The binder covered a stretch of helix on the transcription elongation factor GreA from Candidatus Marinimicrobia, together with a neighbouring patch of strand, loops and helical segments. All structures and binding effects described here came from prediction rather than measurement.

Target sequence: MIYRKTFNLIREKIENIQKEIKQNSKDIKRAADFGDLKENAEYHAAKENQVLLHDKLQRYEQFLHNEIVEQSDIDTSKVSFGTKVTYHDGVRLVTVAVAGSAEYEMELYDNICTTQSPLARQILGKQKGDKVEVTLPGGQKTLVIKDICALE

Starting binder: QAIRFPGRSPRLLDAAVRRFALRMHEAGYQATKASRKAVMRIYRAVAVDGVITLEGLRRYVRENPPRSEDERAAMEFWLDVLEAQ

Folding the sequences together gives this model.
Amino acid sequence: MIYRKTFNLIREKIENIQKEIKQNSKDIKRAADFGDLKENAEYHAAKENQVLLHDKLQRYEQFLHNEIVEQSDIDTSKVSFGTKVTYHDGVRLVTVAVAGSAEYEMELYDNICTTQSPLARQILGKQKGDKVEVTLPGGQKTLVIKDICALE
Amino acid sequence: QAIRFPGRSPRLLDAAVRRFALRMHEAGYQATKASRKAVMRIYRAVAVDGVITLEGLRRYVRENPPRSEDERAAMEFWLDVLEAQ
């Protein structure tokens, strides 16, 4: 799942990355025309930049294969994609943003918990007031869901 | 068991560490800015010629107890990844 605004943001970033790849390809060719590629710092920097740009492009294109979620369709009656969830972990109150890997990559919210994470998979569908025993790499703990509201 | 991280370039290594953060989070470990820094610090302390090994990591963890939850999460994640190899 991907939030509509995140989808639109990533599309814009993809367009910019594609322009940067084209420019960087010209920079690689220009640097290569100096002849000594091993000692050419500009050539090596441009080659590294090309690797980074293509890697980012590939990751961003994959995010667009997620189902789009509209903000009006966010279900706040339970822990779901697009909700901000507050729970007590036995020690303190913790607030998480339940979102997707695209929102995580773009760092759109504080304390994102992706829907594929073990915590999210164990609290998805739970309601305010529910006691949930969760198993995480650090062990088991009991959470109490205190509040669920829509992410902005 | 061993993992090779890409490149001796700081930019390429930083990009790899950022992808590692999402992988940590989706495995259930804390993947904060501090834990990402801990991932890098552990790599630099343990890796030989860009390769981090399970034996090297176990020795490092034994000799360097974690000083924060972020450092502990980074160490545990490294152990799980290398032990699964």

At the outset, the binder's first helix laid Arg11, Leu12 and Arg19 along the target helix bearing Glu48, Asn49, Val51, Leu52 and Asp55. Farther along, binder Leu22, His25 and Glu26 met the patch around target Tyr104 and Thr114. Each variant carried one substitution in the binder and was compared with the running best, initially this starting design.

## Ser9→Lys

Ser9→Lys left predicted binding essentially unchanged. This loop serine had grazed target Glu48, and lysine merely grazed Asn49, gaining no salt bridge for its positive charge. Some contacts elsewhere disappeared, including binder Arg11's hydrogen bond to target Asn49, without evident cost.

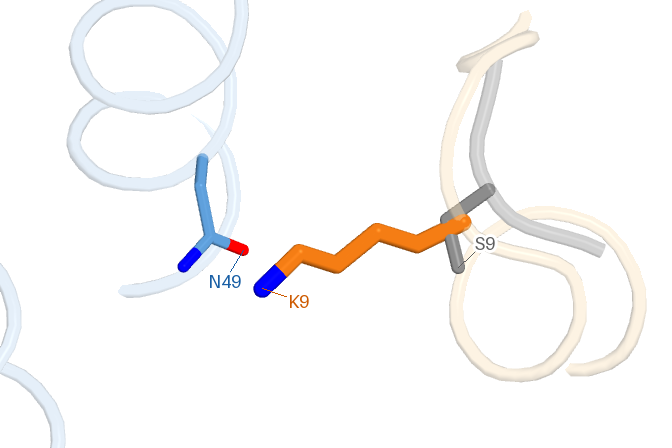
Ser9→Lys near target Asn49, with the old binder overlaid on the new pose, the old side chain gray, the new one orange and target residues blue. In every panel, a dashed line is a polar contact in that particular model; some don't hold up in repeat predictions, and the text doesn't count them.

## Glu26→Asp

Predicted binding held steady with Glu26→Asp, in the first helix. Glutamate had hydrogen-bonded to target Thr114, whereas the shorter aspartate only brushed Pro118. The bond therefore seemed dispensable, although new packing of binder Arg36 against target Tyr104 may have compensated.

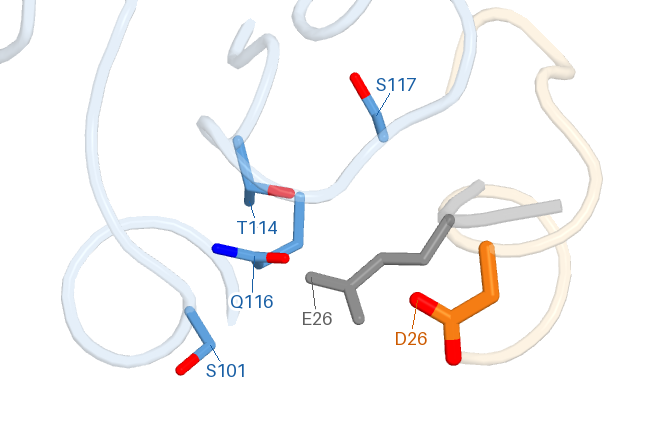
Glu26→Asp with target Ser101, Thr114, Gln116 and Ser117.

## Leu22→Ile

Leu22→Ile made little difference to predicted binding. Leucine had rested against target Ser101 and Tyr104, and isoleucine kept only the tyrosine contact. Either branched hydrocarbon apparently suited the aromatic ring at this point on the helix.

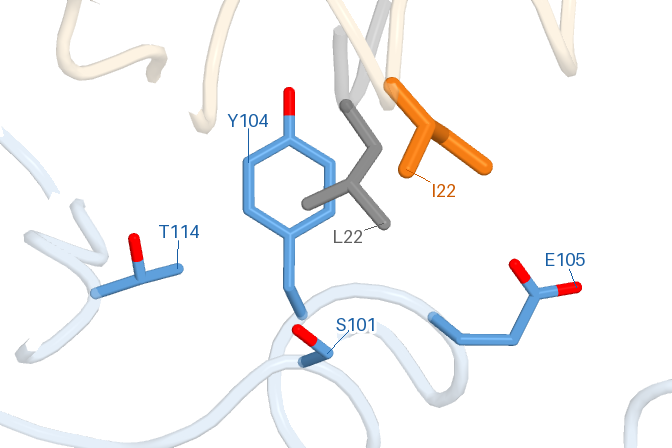
Leu22→Ile with target Ser101, Tyr104, Glu105 and Thr114.

## Ala27→Phe

With Ala27→Phe, predicted binding was reduced. This first-helix alanine had lain just within reach of target Pro118 and Pro137. A rigid ring may have been hard to accommodate there, but the variant could not be placed reliably on the target, so the cause remained uncertain.

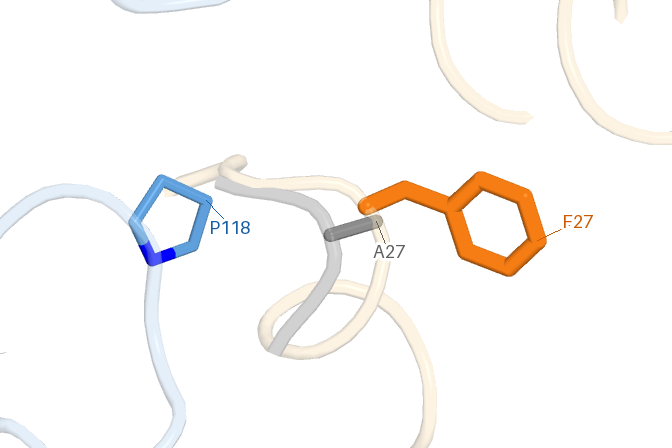
Ala27→Phe near target Pro118, with the variant overlaid on the earlier design's pose.

## Ala31→Phe

Ala31→Phe greatly improved predicted binding and became the running best. Alanine, in the loop after the first helix, had skimmed target Tyr104. Phenylalanine also reached Asp110, Asn111 and Ile112, though all its contacts were light.

The firmer gains belonged to its neighbours: binder Gln30 packed against target Leu119, Thr32 against Asn111, and Lys33 hydrogen-bonded to the backbone of Glu107. The ring may have settled the loop into a better position, outweighing losses such as binder Glu26's bond to target Thr114.

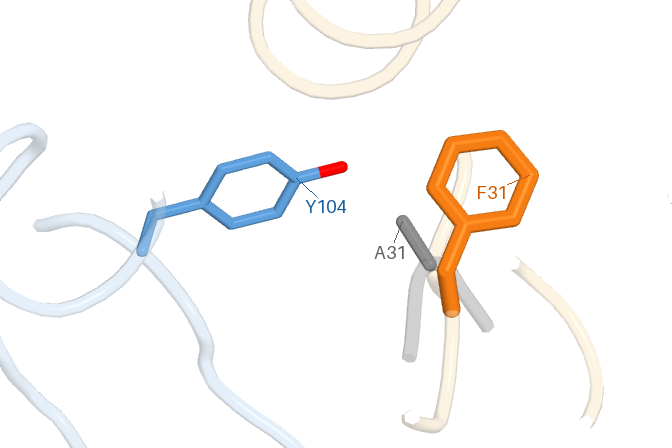
Ala31→Phe beside target Tyr104, with the old binder overlaid on the new pose.

## Leu12→Gln

Leu12→Gln, made on the Phe31 design, reduced predicted binding. In that design, leucine lay against target Glu48 and Leu52, but glutamine retained only Leu52. A polar amide was probably a poorer partner for this largely hydrocarbon surface. The target contacts of binder Gln30 and Thr32 also fell away.

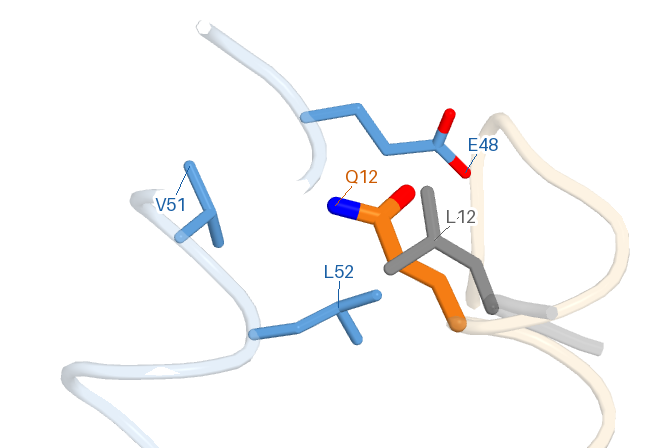
Leu12→Gln with target Glu48, Val51 and Leu52.

## Leu12→Phe

Predicted binding improved with Leu12→Phe. The ring kept leucine's contacts with target Glu48 and Leu52 and extended to Val51, while the backbone of binder Ser9 gained a hydrogen bond to Glu48. A broader nonpolar face plausibly covered the two aliphatic residues and the glutamate's carbon stem more fully. This variant, carrying Phe12 and Phe31, became the running best.

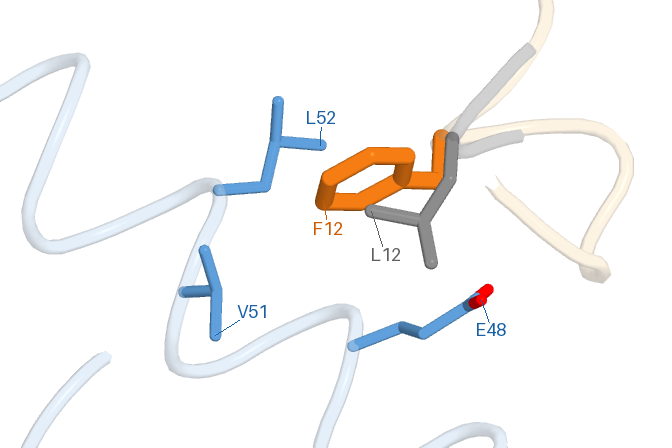
Leu12→Phe with target Glu48, Val51 and Leu52.

## Glu26→Leu

Glu26→Leu produced no appreciable change in predicted binding. By now glutamate only skirted target Gln116, Ser117 and Pro118. Leucine packed against Gln116, while binder Arg19 lost its salt bridge to target Asp55. With both aspartate and leucine tolerated, position 26 appeared to have little chemical preference.

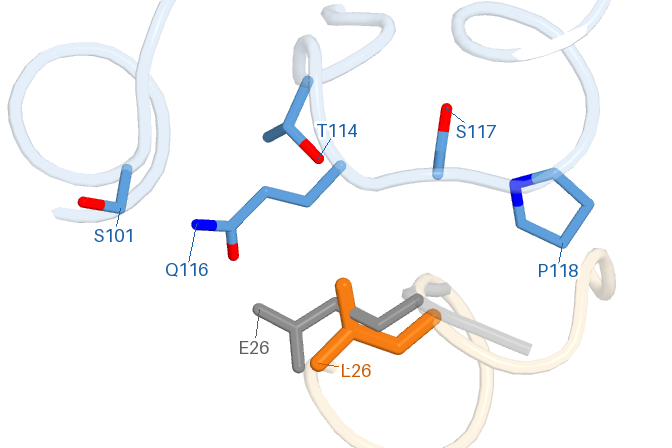
Glu26→Leu with target Ser101, Thr114, Gln116, Ser117 and Pro118.

## Lys37→Glu

After the charge reversal Lys37→Glu, in the second helix, predicted binding was about the same. Neither side chain made a lasting contact with the target, which probably explained the tolerance. Neighbouring Arg36 lost its hydrogen bond to the backbone of target Tyr104 without a clear penalty.

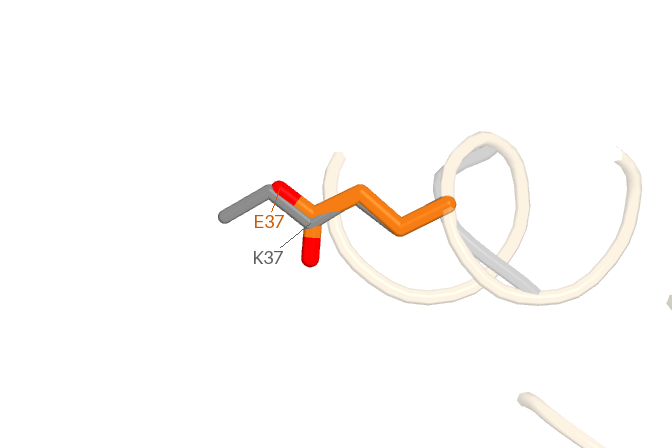
Lys37→Glu, with no target residue near enough to be drawn.

## Phe31→Asp

Phe31→Asp sharply reduced predicted binding. In place of the ring's light, spread-out contacts, aspartate packed against target Tyr104 and hydrogen-bonded to it. The binder shifted, however, and its Arg8 and Ser9 lost their hydrogen bonds to target Glu48.

Even a new salt bridge from binder Arg18 to target Glu107 did not make up the difference. Since both alanine and aspartate fared far worse here than phenylalanine, the ring's value may have lain in positioning the binder.

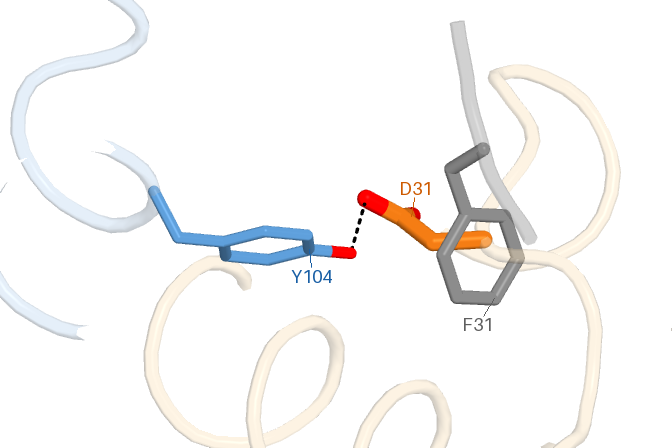
Phe31→Asp beside target Tyr104.

## Gly56→Ala

Predicted binding was virtually unaffected by Gly56→Ala. Alanine generally favors a helix more than glycine does, but this third-helix position had no consistent contact with the target before or after the substitution.

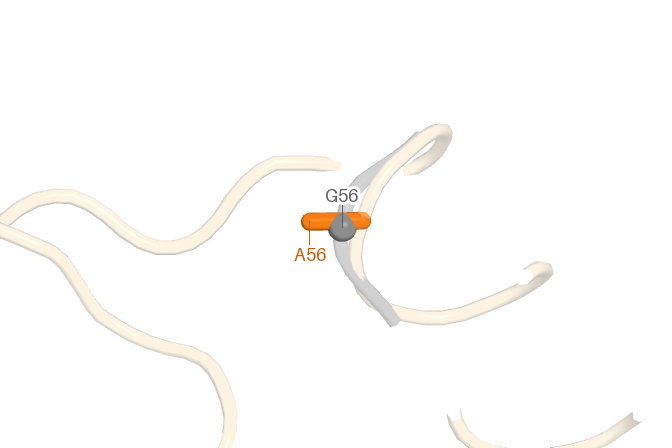
Gly56→Ala, with no target residue within drawing range.

## Arg19→Lys

Arg19→Lys left predicted binding much as it was. From the first helix, arginine had formed a salt bridge with target Asp55 while sitting near the like charge of target Arg59. Lysine engaged neither, so attraction and repulsion may have been lost together, roughly cancelling.

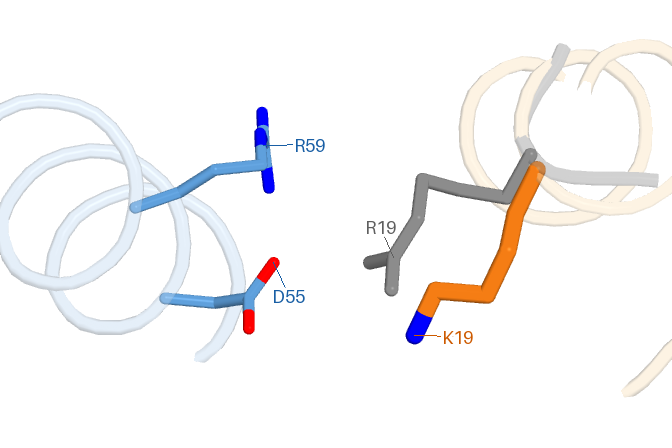
Arg19→Lys with target Asp55 and Arg59.

## Arg8→Lys

With Arg8→Lys, predicted binding again stayed level. Both residues hydrogen-bonded to target Glu48 through the backbone of the binder's opening loop. Because the bond used main-chain atoms, exchanging one long, positive side chain for another could leave it intact.

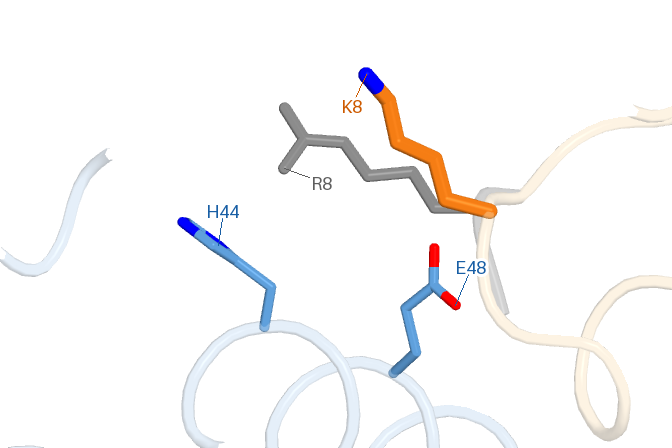
Arg8→Lys with target His44 and Glu48.

## Ala27→Met

Ala27→Met had no notable effect on predicted binding. Like alanine, methionine only brushed target Pro118 and Pro137. Its flexible chain may have fitted where phenylalanine's ring could not, although phenylalanine had been tried on the starting design, making the comparison imperfect.

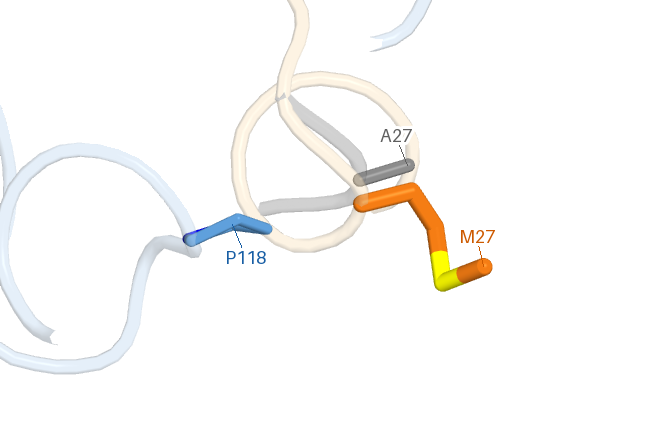
Ala27→Met near target Pro118.

## Phe12→Lys

Predicted binding was greatly reduced by Phe12→Lys. Of the ring's partners, target Glu48, Val51 and Leu52, lysine kept only Leu52 and formed no salt bridge with the glutamate. Binder Arg8, Ala15 and Arg19 also lost contacts along the same target helix. As with glutamine, the likely problem was a polar tip where nonpolar coverage mattered.

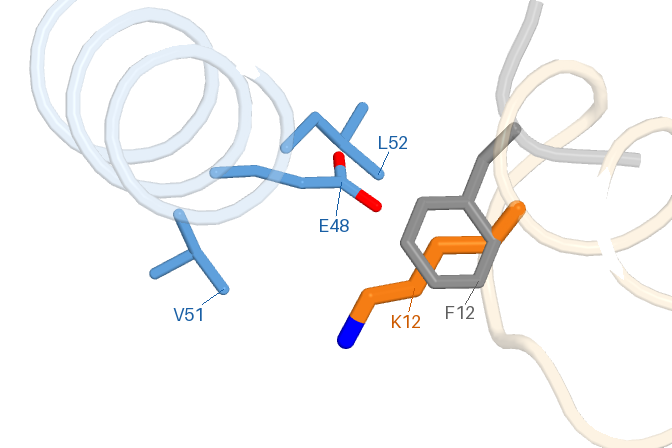
Phe12→Lys with target Glu48, Val51 and Leu52.

## Arg11→Val

Arg11→Val brought a large reduction in predicted binding. Near the start of the first helix, arginine had hydrogen-bonded to target Asn49 and lain against Leu52. Valine did neither, presumably being too short to reach and lacking a side-chain hydrogen-bond donor. Since the bond had vanished without penalty in the Ser9→Lys variant, the packing may have been an important part of the loss.

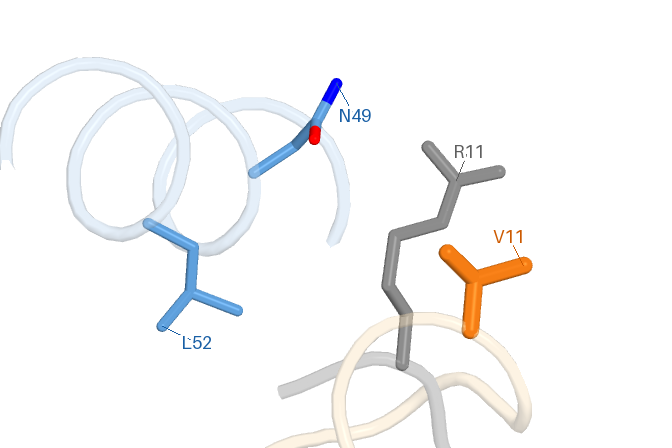
Arg11→Val with target Asn49 and Leu52.

## Gly7→Asn

Gly7→Asn strongly reduced predicted binding. The loop glycine had only grazed target Glu48, and asparagine made no stable contact. Yet binder Arg8 and Ser9 lost their backbone hydrogen bonds to Glu48, and Ala15 came away from target Leu52. Glycine's flexibility or small size may have permitted the loop shape those bonds required.

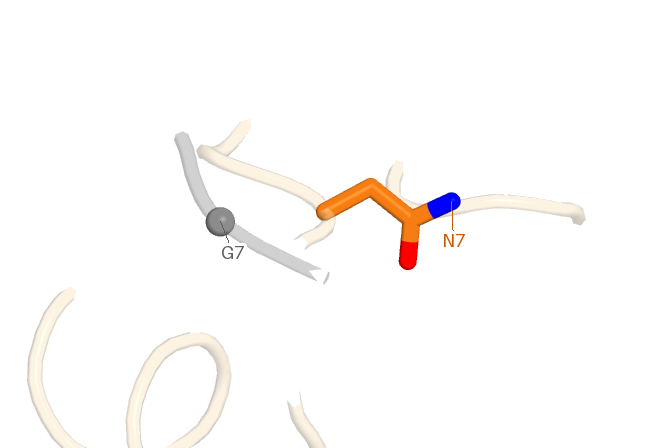
Gly7→Asn, with the old binder overlaid on the new pose and no target residue close enough to be drawn.

## The final design

The best design overall carried Ala31→Phe and Leu12→Phe. Its predicted binding was greatly improved over the start, and its interface was modelled with confidence.

Final binder: QAIRFPGRSPRFLDAAVRRFALRMHEAGYQFTKASRKAVMRIYRAVAVDGVITLEGLRRYVRENPPRSEDERAAMEFWLDVLEAQ

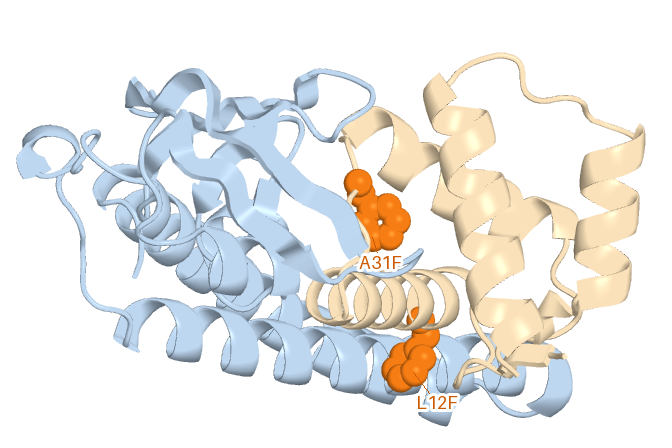
The final complex, with the target pale blue, the binder pale orange and the side chains that differ from the start as orange spheres.

## What the target asked of a binder

Along the target helix, the predictions favored a large nonpolar side chain at binder position 12, with phenylalanine covering Glu48, Val51 and Leu52. They also favored a long hydrogen-bond donor, arginine, at 11, reaching Asn49 and Leu52, and glycine at 7, beside the backbone bonds to Glu48.

At the neighbouring patch, they favored phenylalanine at binder position 31, with nearby Gln30, Thr32, Lys33 and Arg36 engaging target Leu119, Asn111, Asp110, Glu107 and Tyr104. Binder His25 also made extensive contacts around target Thr114, though none of these supporting residues was itself varied. Binder positions 8, 9, 19, 22, 26, 37 and 56 tolerated the substitutions tried.

The choices to avoid, on these predictions, were polar or charged residues at 12, aspartate or a return to alanine at 31, short valine at 11, asparagine at 7 and, less certainly, a rigid ring at 27.